Side-chain replacements in a nanobody against a SEL1-like repeat protein

The target was a SEL1-like repeat protein from Butyricicoccus, possibly one domain of it.

Target sequence: MKHINPGEQFRIPMDAVEDDVEKSGNKRLKTIWEKIQQEQDVDAMEYMSLAYIYGNSGLPASLEKGIGFLHLAAQGGCTTAQHYMADCYAYGIGVPQNIGLACRYYRLSTQDSDDELRETARRQLERLQTY

Starting nanobody, numbered sequentially like the target: DVQLQESGGGLVQAGGSLRLSCAASGSLLDFYRVGWWRQAPGKEREFVARIIVIRGEELADSVKGRFTISIDSAENTLALQMNRLKPEDTAVYYCFASRKRSYWGQGTQVTVSS

Co-folded model of the target and the binder:
């Protein structure tokens, strides 16, 4: 892969997100959104991804927007997001299936200190490497 | 932080069923993964079942076809339905909820007699 262009596949509709955040009336969500815009805070990106996936905090549910923020957080080094981005690639969830990228992201996510996340990643690597 | 409390453990004869429940102090929908691990005496803790928000359910091979995991969002509880129990299922069962880190309950004992 020469260059993954996140803007082409993972473009986040910034105006739509701004509108969603304003309509939510949620002060915490507005702070999270400001951290993303001002600081490129990967933890804030991860928060936004889950909020969109579930439709929490007054956001309308959107798997597409949720995966977009998940990808941004994963590129920024969030190991939790790297794990779930690996799931997306392994199963073709919101992106075309790509076992190579799935394995790369699972390996990155094993650097996390959380035993449950590391065990999950290792199980997936064993499965996918025999695939 | 979230606090998790398991219930529903007990003594059951082989072939029987139990339903474990896990109550959470915060919304289970705030987590990427929720599930169950177990630990038998003298053994390492092992994965049993989990629900992964973007991928669905995953069960350990040793319990596939016998155990079912579910979330009741209205009651904010996680359940593990355990059928056709075997003596080797005897363990303390721990529920977990995971996002950036995992939070664990204190465990409930399940004992399956021959």

All the structures and binding outcomes described here were computed, not measured.

The first variant changed the binder's Arg55 to Ile in CDR2, and Phe96 to Pro and Arg99 to Met in CDR3. The arginines had formed salt bridges with the target's Asp87 and Glu46, respectively, and Phe96 had rested against its Glu116. Predicted affinity decreased relative to the starting design, which remained the reference. No reliable complex emerged. Lost charge pairs or a proline-distorted backbone could have been responsible.

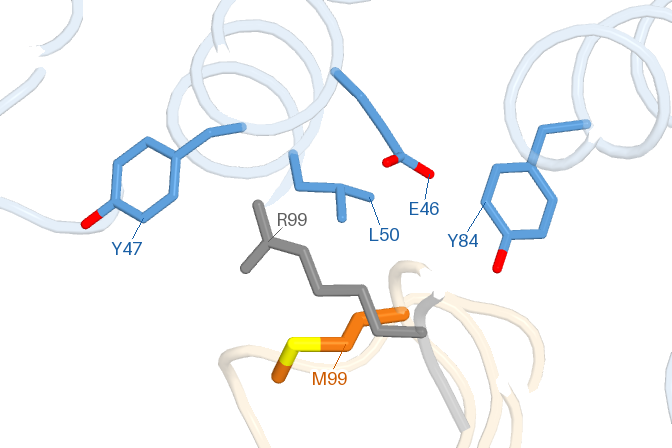
Arg99 to Met near the target's Glu46, Tyr47 and Leu50, with the old side chain gray, the new one orange and target residues blue. Dashes in these pictures mark polar contacts in a single prediction; the text goes by what most predictions agree on, which may be fewer bonds.

The next variant combined Tyr32 to Ile and Arg33 to Tyr in CDR1 with Arg101 to Lys in CDR3. Tyr32 had lain against the target's Glu46, Leu50, Thr80 and Tyr84, Arg33 had paired with its Glu116, and Arg101 had grazed its Asp114. The result was a decrease in predicted affinity. The binding geometry was uncertain, although removing a positive charge beside Glu116 was one plausible cost.

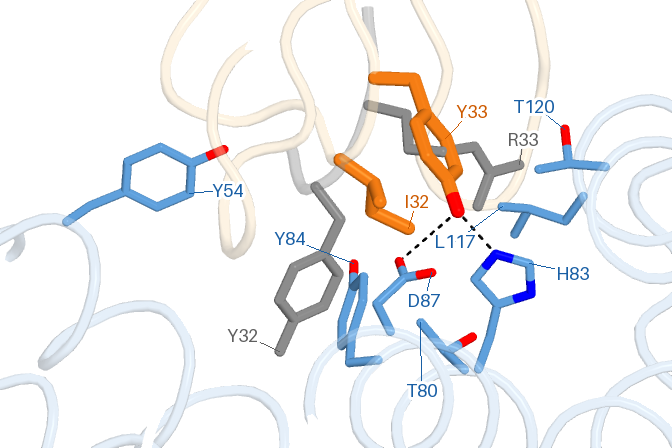
Tyr32 to Ile and Arg33 to Tyr, with the target's Thr80, Tyr84 and Leu117.

Then came Ser102 to Arg in CDR3, where the serine had hydrogen-bonded to the target's Asp114. Predicted affinity increased, and this variant became the reference. The arginine formed salt bridges with the target's Asp114, Asp115 and Glu116. A long, positive side chain probably suited this acidic run better than a short, neutral one.

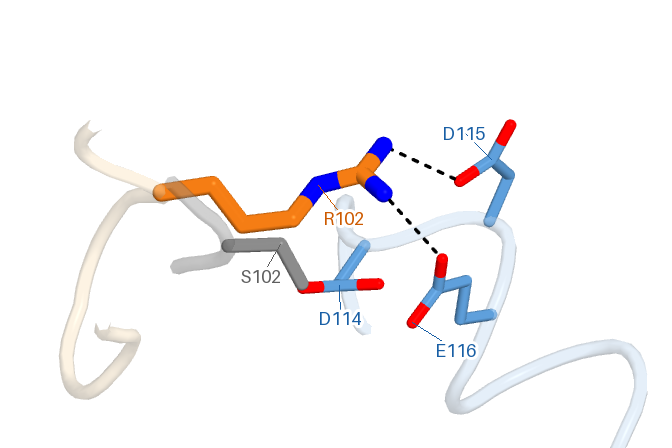
Ser102 to Arg beside the target's Asp114, Asp115 and Glu116.

In CDR1, Ser27 to Tyr replaced a hydrogen-bonding partner of the target's Asn56. Here predicted affinity decreased. The ring leaned on the target's Arg28, the nanobody shifted, and its Leu29 and Phe31 lost their contacts with the target's Tyr54. The added bulk may have displaced the loop.

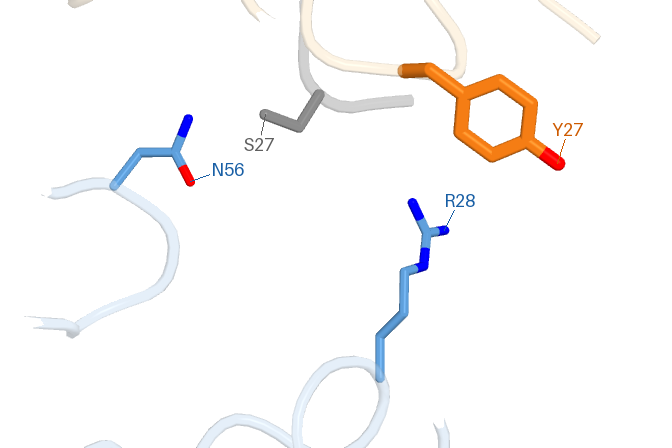
Ser27 to Tyr, with the target's Arg28 and Asn56.

Another variant changed Tyr32 to Arg. In the reference, this tyrosine hydrogen-bonded to the target's Glu46 and also touched Leu50, Leu70, Thr80 and Tyr84. Predicted affinity decreased sharply. The arginine made a salt bridge with Glu46 but reached neither leucine, and CDR1 again lost contacts with the target's Tyr54. One charge pair apparently could not compensate for fitting a long side chain into this partly hydrophobic site.

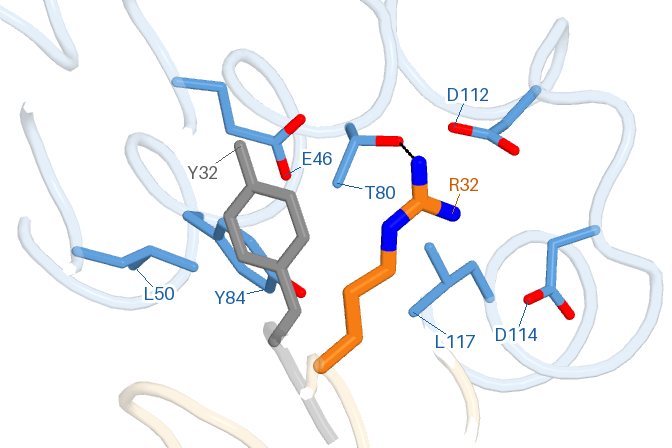
Tyr32 to Arg among the target's Glu46, Leu50, Thr80 and Tyr84.

Asp30 to Tyr, Val53 to Ile and Arg99 to Ser altered all three binder loops together. Asp30 and Arg99 had formed salt bridges with the target's Arg28 and Glu46, respectively, while Val53 had nestled against its Leu50, Ile53 and Tyr54. A large decrease in predicted affinity followed. The complex could not be placed reliably, so the loss of charge pairs could not be separated from possible crowding at binder position 53.

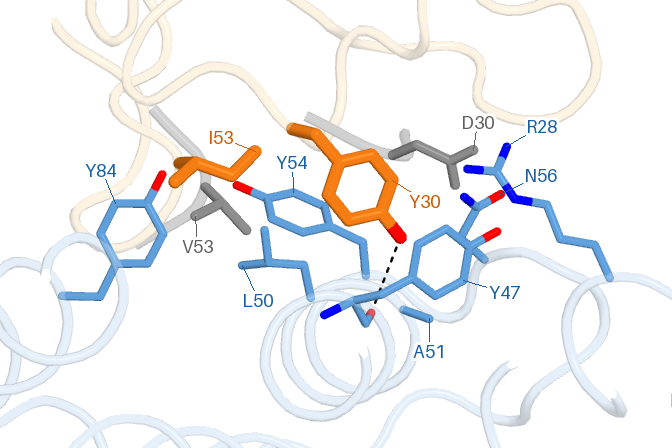
Val53 to Ile and Asp30 to Tyr, with the target's Arg28, Leu50 and Tyr54.

The following variant carried Val53 to Ser, Arg55 to Tyr and Arg102 to Lys. Val53 had occupied that same hydrophobic patch, Arg55 had lain against the target's Asp87 and Tyr91, and Arg102 had engaged the acidic run. Again, predicted affinity decreased greatly. No dependable structure resulted. A polar serine on a greasy surface was a reasonable suspect, but any of the replacements could have contributed.

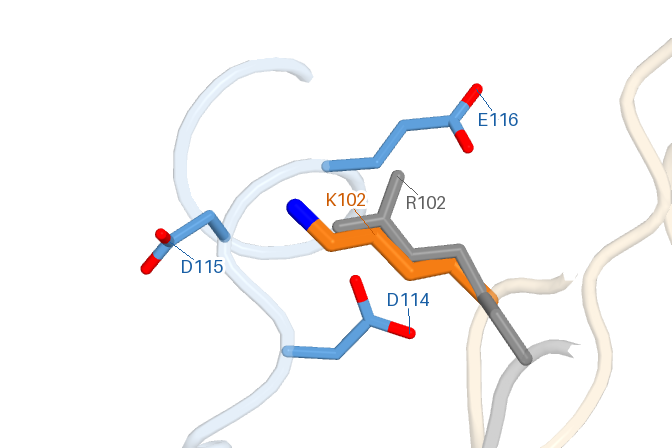
Arg102 to Lys near the target's Asp114, Asp115 and Glu116.

Next, Tyr32 to Asp was paired with Lys100 to Arg in CDR3. The tyrosine had spanned the site between the target's Glu46 and Tyr84, and the lysine had formed salt bridges with its Asp43 and Glu46. Predicted affinity increased, and both replacements entered the reference. Asp32 hydrogen-bonded to the target's Tyr84, despite sitting near the like-charged Glu46, and Arg100 kept the bridge to Asp43. The binder's Asp30 gained hydrogen bonds to the target's Tyr47 and Asn56. A smaller residue at position 32 may have let CDR1 settle better, though this variant did not isolate either replacement.

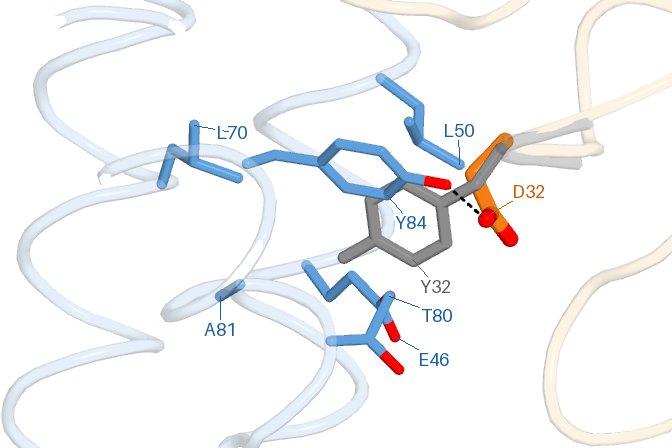
Tyr32 to Asp, with the target's Glu46, Leu50 and Tyr84.

Val53 to Asn was then tested alone. The binder's valine had by now been touching the target's Leu50, Ile53, Tyr54 and Tyr84. Predicted affinity decreased steeply, and no trustworthy arrangement of the two proteins was found. An amide is costly to strip of water without hydrogen-bonding partners, so this patch probably needed a nonpolar side chain.

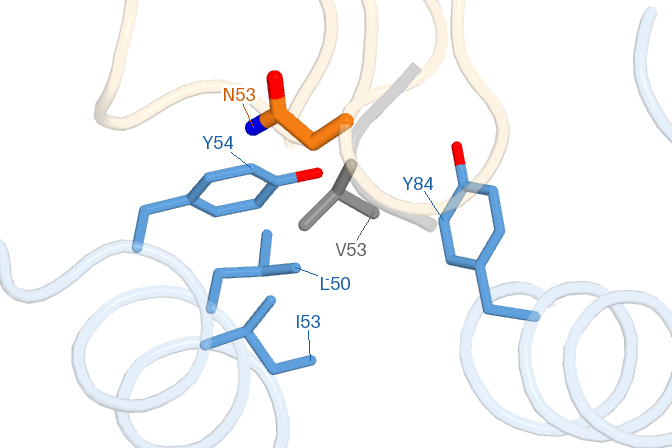
Val53 to Asn, facing the target's Leu50, Ile53, Tyr54 and Tyr84.

Arg102 to Ser restored the binder's original residue in place of salt bridges to the target's Asp114 and Asp115. This decreased predicted affinity. The serine hydrogen-bonded only to Asp114, the nanobody shifted, and its Asp30 lost the bridge to the target's Arg28. The reversal supported the idea that arginine complemented the acidic run.

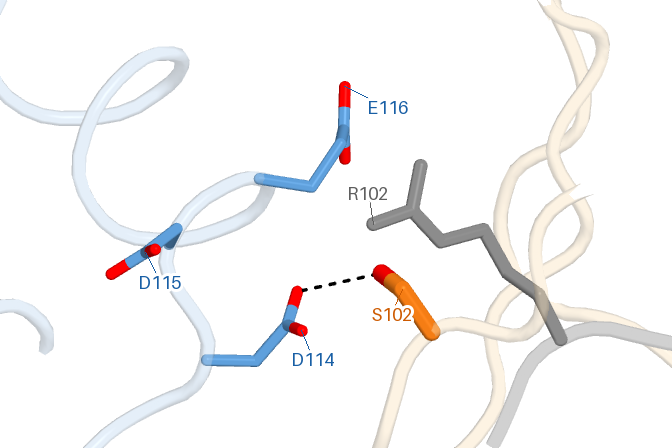
Arg102 to Ser beside the target's Asp114, Asp115 and Glu116.

Phe31 to Tyr added a hydroxyl at a CDR1 position whose backbone had hydrogen-bonded to the target's Tyr54. Predicted affinity was essentially unchanged, and the reference kept phenylalanine. The tyrosine only brushed the target's Leu50 and Tyr54, suggesting that the hydroxyl had little to engage.

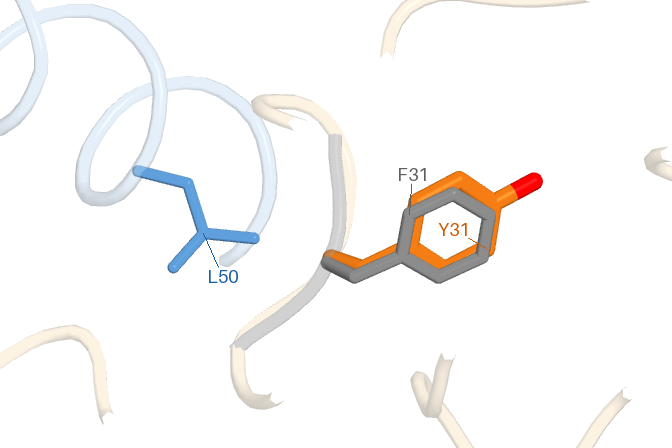
Phe31 to Tyr near the target's Leu50.

Asp32 to Gly removed a binder side chain that had hydrogen-bonded to the target's Tyr84 and sat close to its Glu46. Predicted affinity stayed about level, so aspartate was retained. Glycine made only marginal contact with the target's Leu50, Tyr54 and Tyr84. Relief from charge repulsion may have offset the lost hydrogen bond, or smallness may simply have mattered more than the carboxylate.

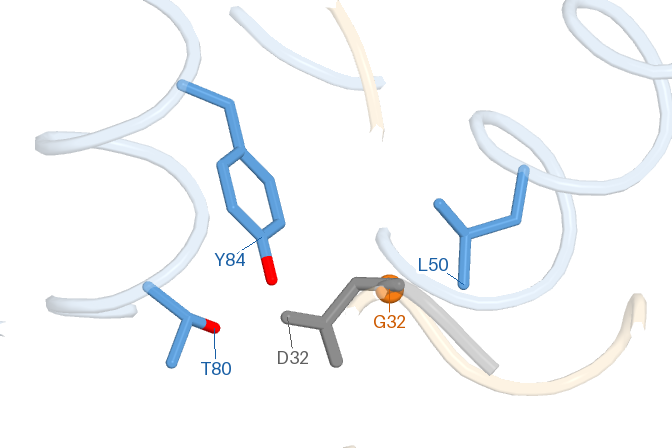
Asp32 to Gly, with the target's Leu50, Thr80 and Tyr84.

Arg33 to Lys came together with Arg102 to Asn. Both arginines had formed salt bridges with the target's acidic run, and Arg33 had also hydrogen-bonded to its Tyr84 and touched its Leu117. The decrease in predicted affinity was large, and the binding mode was unresolved. Asparagine removed a charge, while lysine kept one but lacked arginine's broad hydrogen-bonding group. Together they probably weakened the hold on the acidic residues.

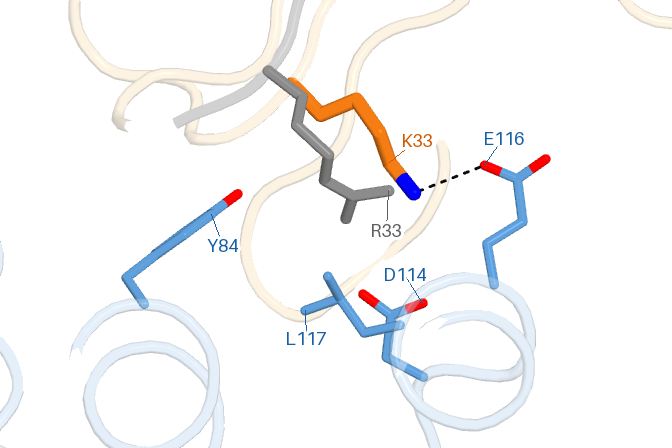
Arg33 to Lys, with the target's Tyr84, Asp114, Glu116 and Leu117.

A further variant made Ile52 to Thr and Ile54 to Val in CDR2, and Ser98 to Ala in CDR3. Ile52 had touched the target's Tyr84, Ile54 had lain against its Leu70, Tyr84, Asp87, Cys88 and Ile93, and Ser98 had skimmed its Asp114. Predicted affinity increased substantially, making this the reference. Thr52 still met Tyr84, Val54 kept all those partners except Leu70, and Ala98 made no lasting contact. The binder's Asp32 gained a backbone hydrogen bond to Tyr84, while its Arg55 and Arg102 lost bridges to the target's Asp87 and Asp115. Trimmer side chains may have fitted more closely around Tyr84, but the contacts did not explain the size of the gain, and no replacement could be credited alone.

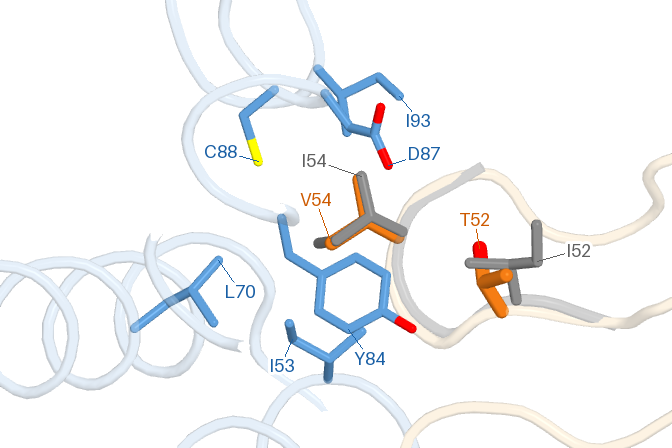
Ile54 to Val and Ile52 to Thr, with the target's Tyr84, Asp87, Cys88 and Ile93.

Asp32 to Tyr brought back the binder's original ring where aspartate had touched the target's Leu50 and hydrogen-bonded to its Tyr84. Predicted affinity decreased. The tyrosine regained broad contact with the target's Glu46, Leu70 and Thr80, but the binder's Asp30 and Phe31 lost hydrogen bonds to the target's Tyr47, Asn56 and Tyr54. Taken with the arginine and glycine variants, this suggested that bulk at position 32 came at its neighbors' expense.

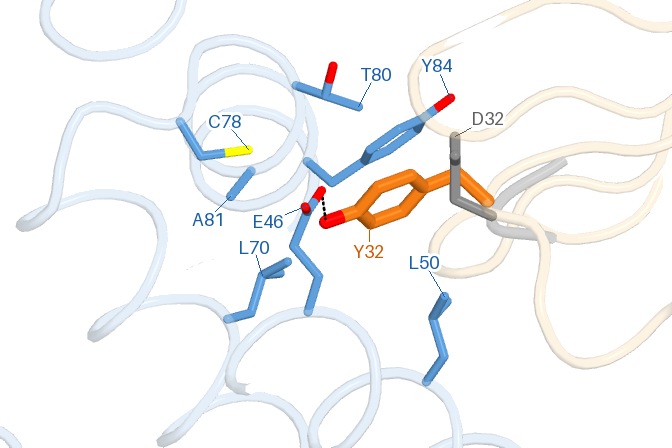
Asp32 to Tyr among the target's Glu46, Leu50, Leu70, Thr80 and Tyr84.

The best design overall therefore carried Tyr32 to Asp, Ile52 to Thr, Ile54 to Val, Ser98 to Ala, Lys100 to Arg and Ser102 to Arg. Its predicted affinity was far higher than that of the starting nanobody, and its interface was modelled with confidence.

Final sequence: DVQLQESGGGLVQAGGSLRLSCAASGSLLDFDRVGWWRQAPGKEREFVARITVVRGEELADSVKGRFTISIDSAENTLALQMNRLKPEDTAVYYCFAARRRRYWGQGTQVTVSS

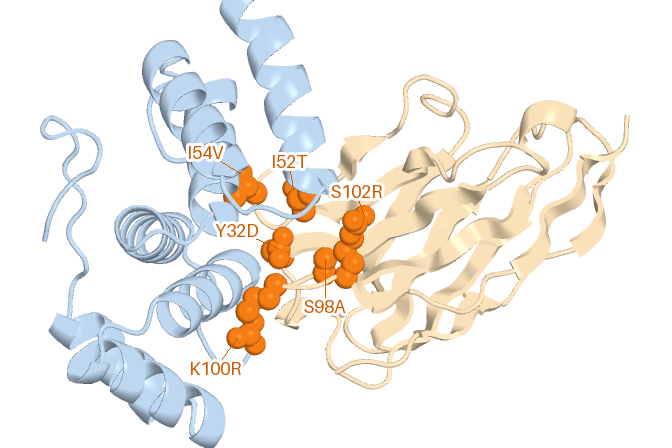
The final complex, with the target pale blue, the binder pale orange and the side chains that differ from the start as orange spheres.

For this target, the predictions favored a compact, largely nonpolar CDR2 against the helical surface around Tyr84. On the binder, that meant valine at position 53, facing the target's Leu50, Ile53 and Tyr54, flanked by Thr52 and Val54, whose benefit was seen only together with Ala98. They also favored a small residue at binder position 32, with Asp30 and the Phe31 backbone free to bond to the target's Arg28, Tyr47, Tyr54 and Asn56.

Around that center, the predictions favored arginines facing acidic target residues: the binder's Arg33 and Arg50 toward Glu116, and its Arg99 and Arg100 toward Glu46 and Asp43, although none was tested alone. Arginine also beat serine at binder position 102, even though it made no steady contact in the final model. What the predictions disfavored was a polar residue at binder position 53, bulk at positions 27 and 32, and combinations that removed arginines facing the target's acidic patches.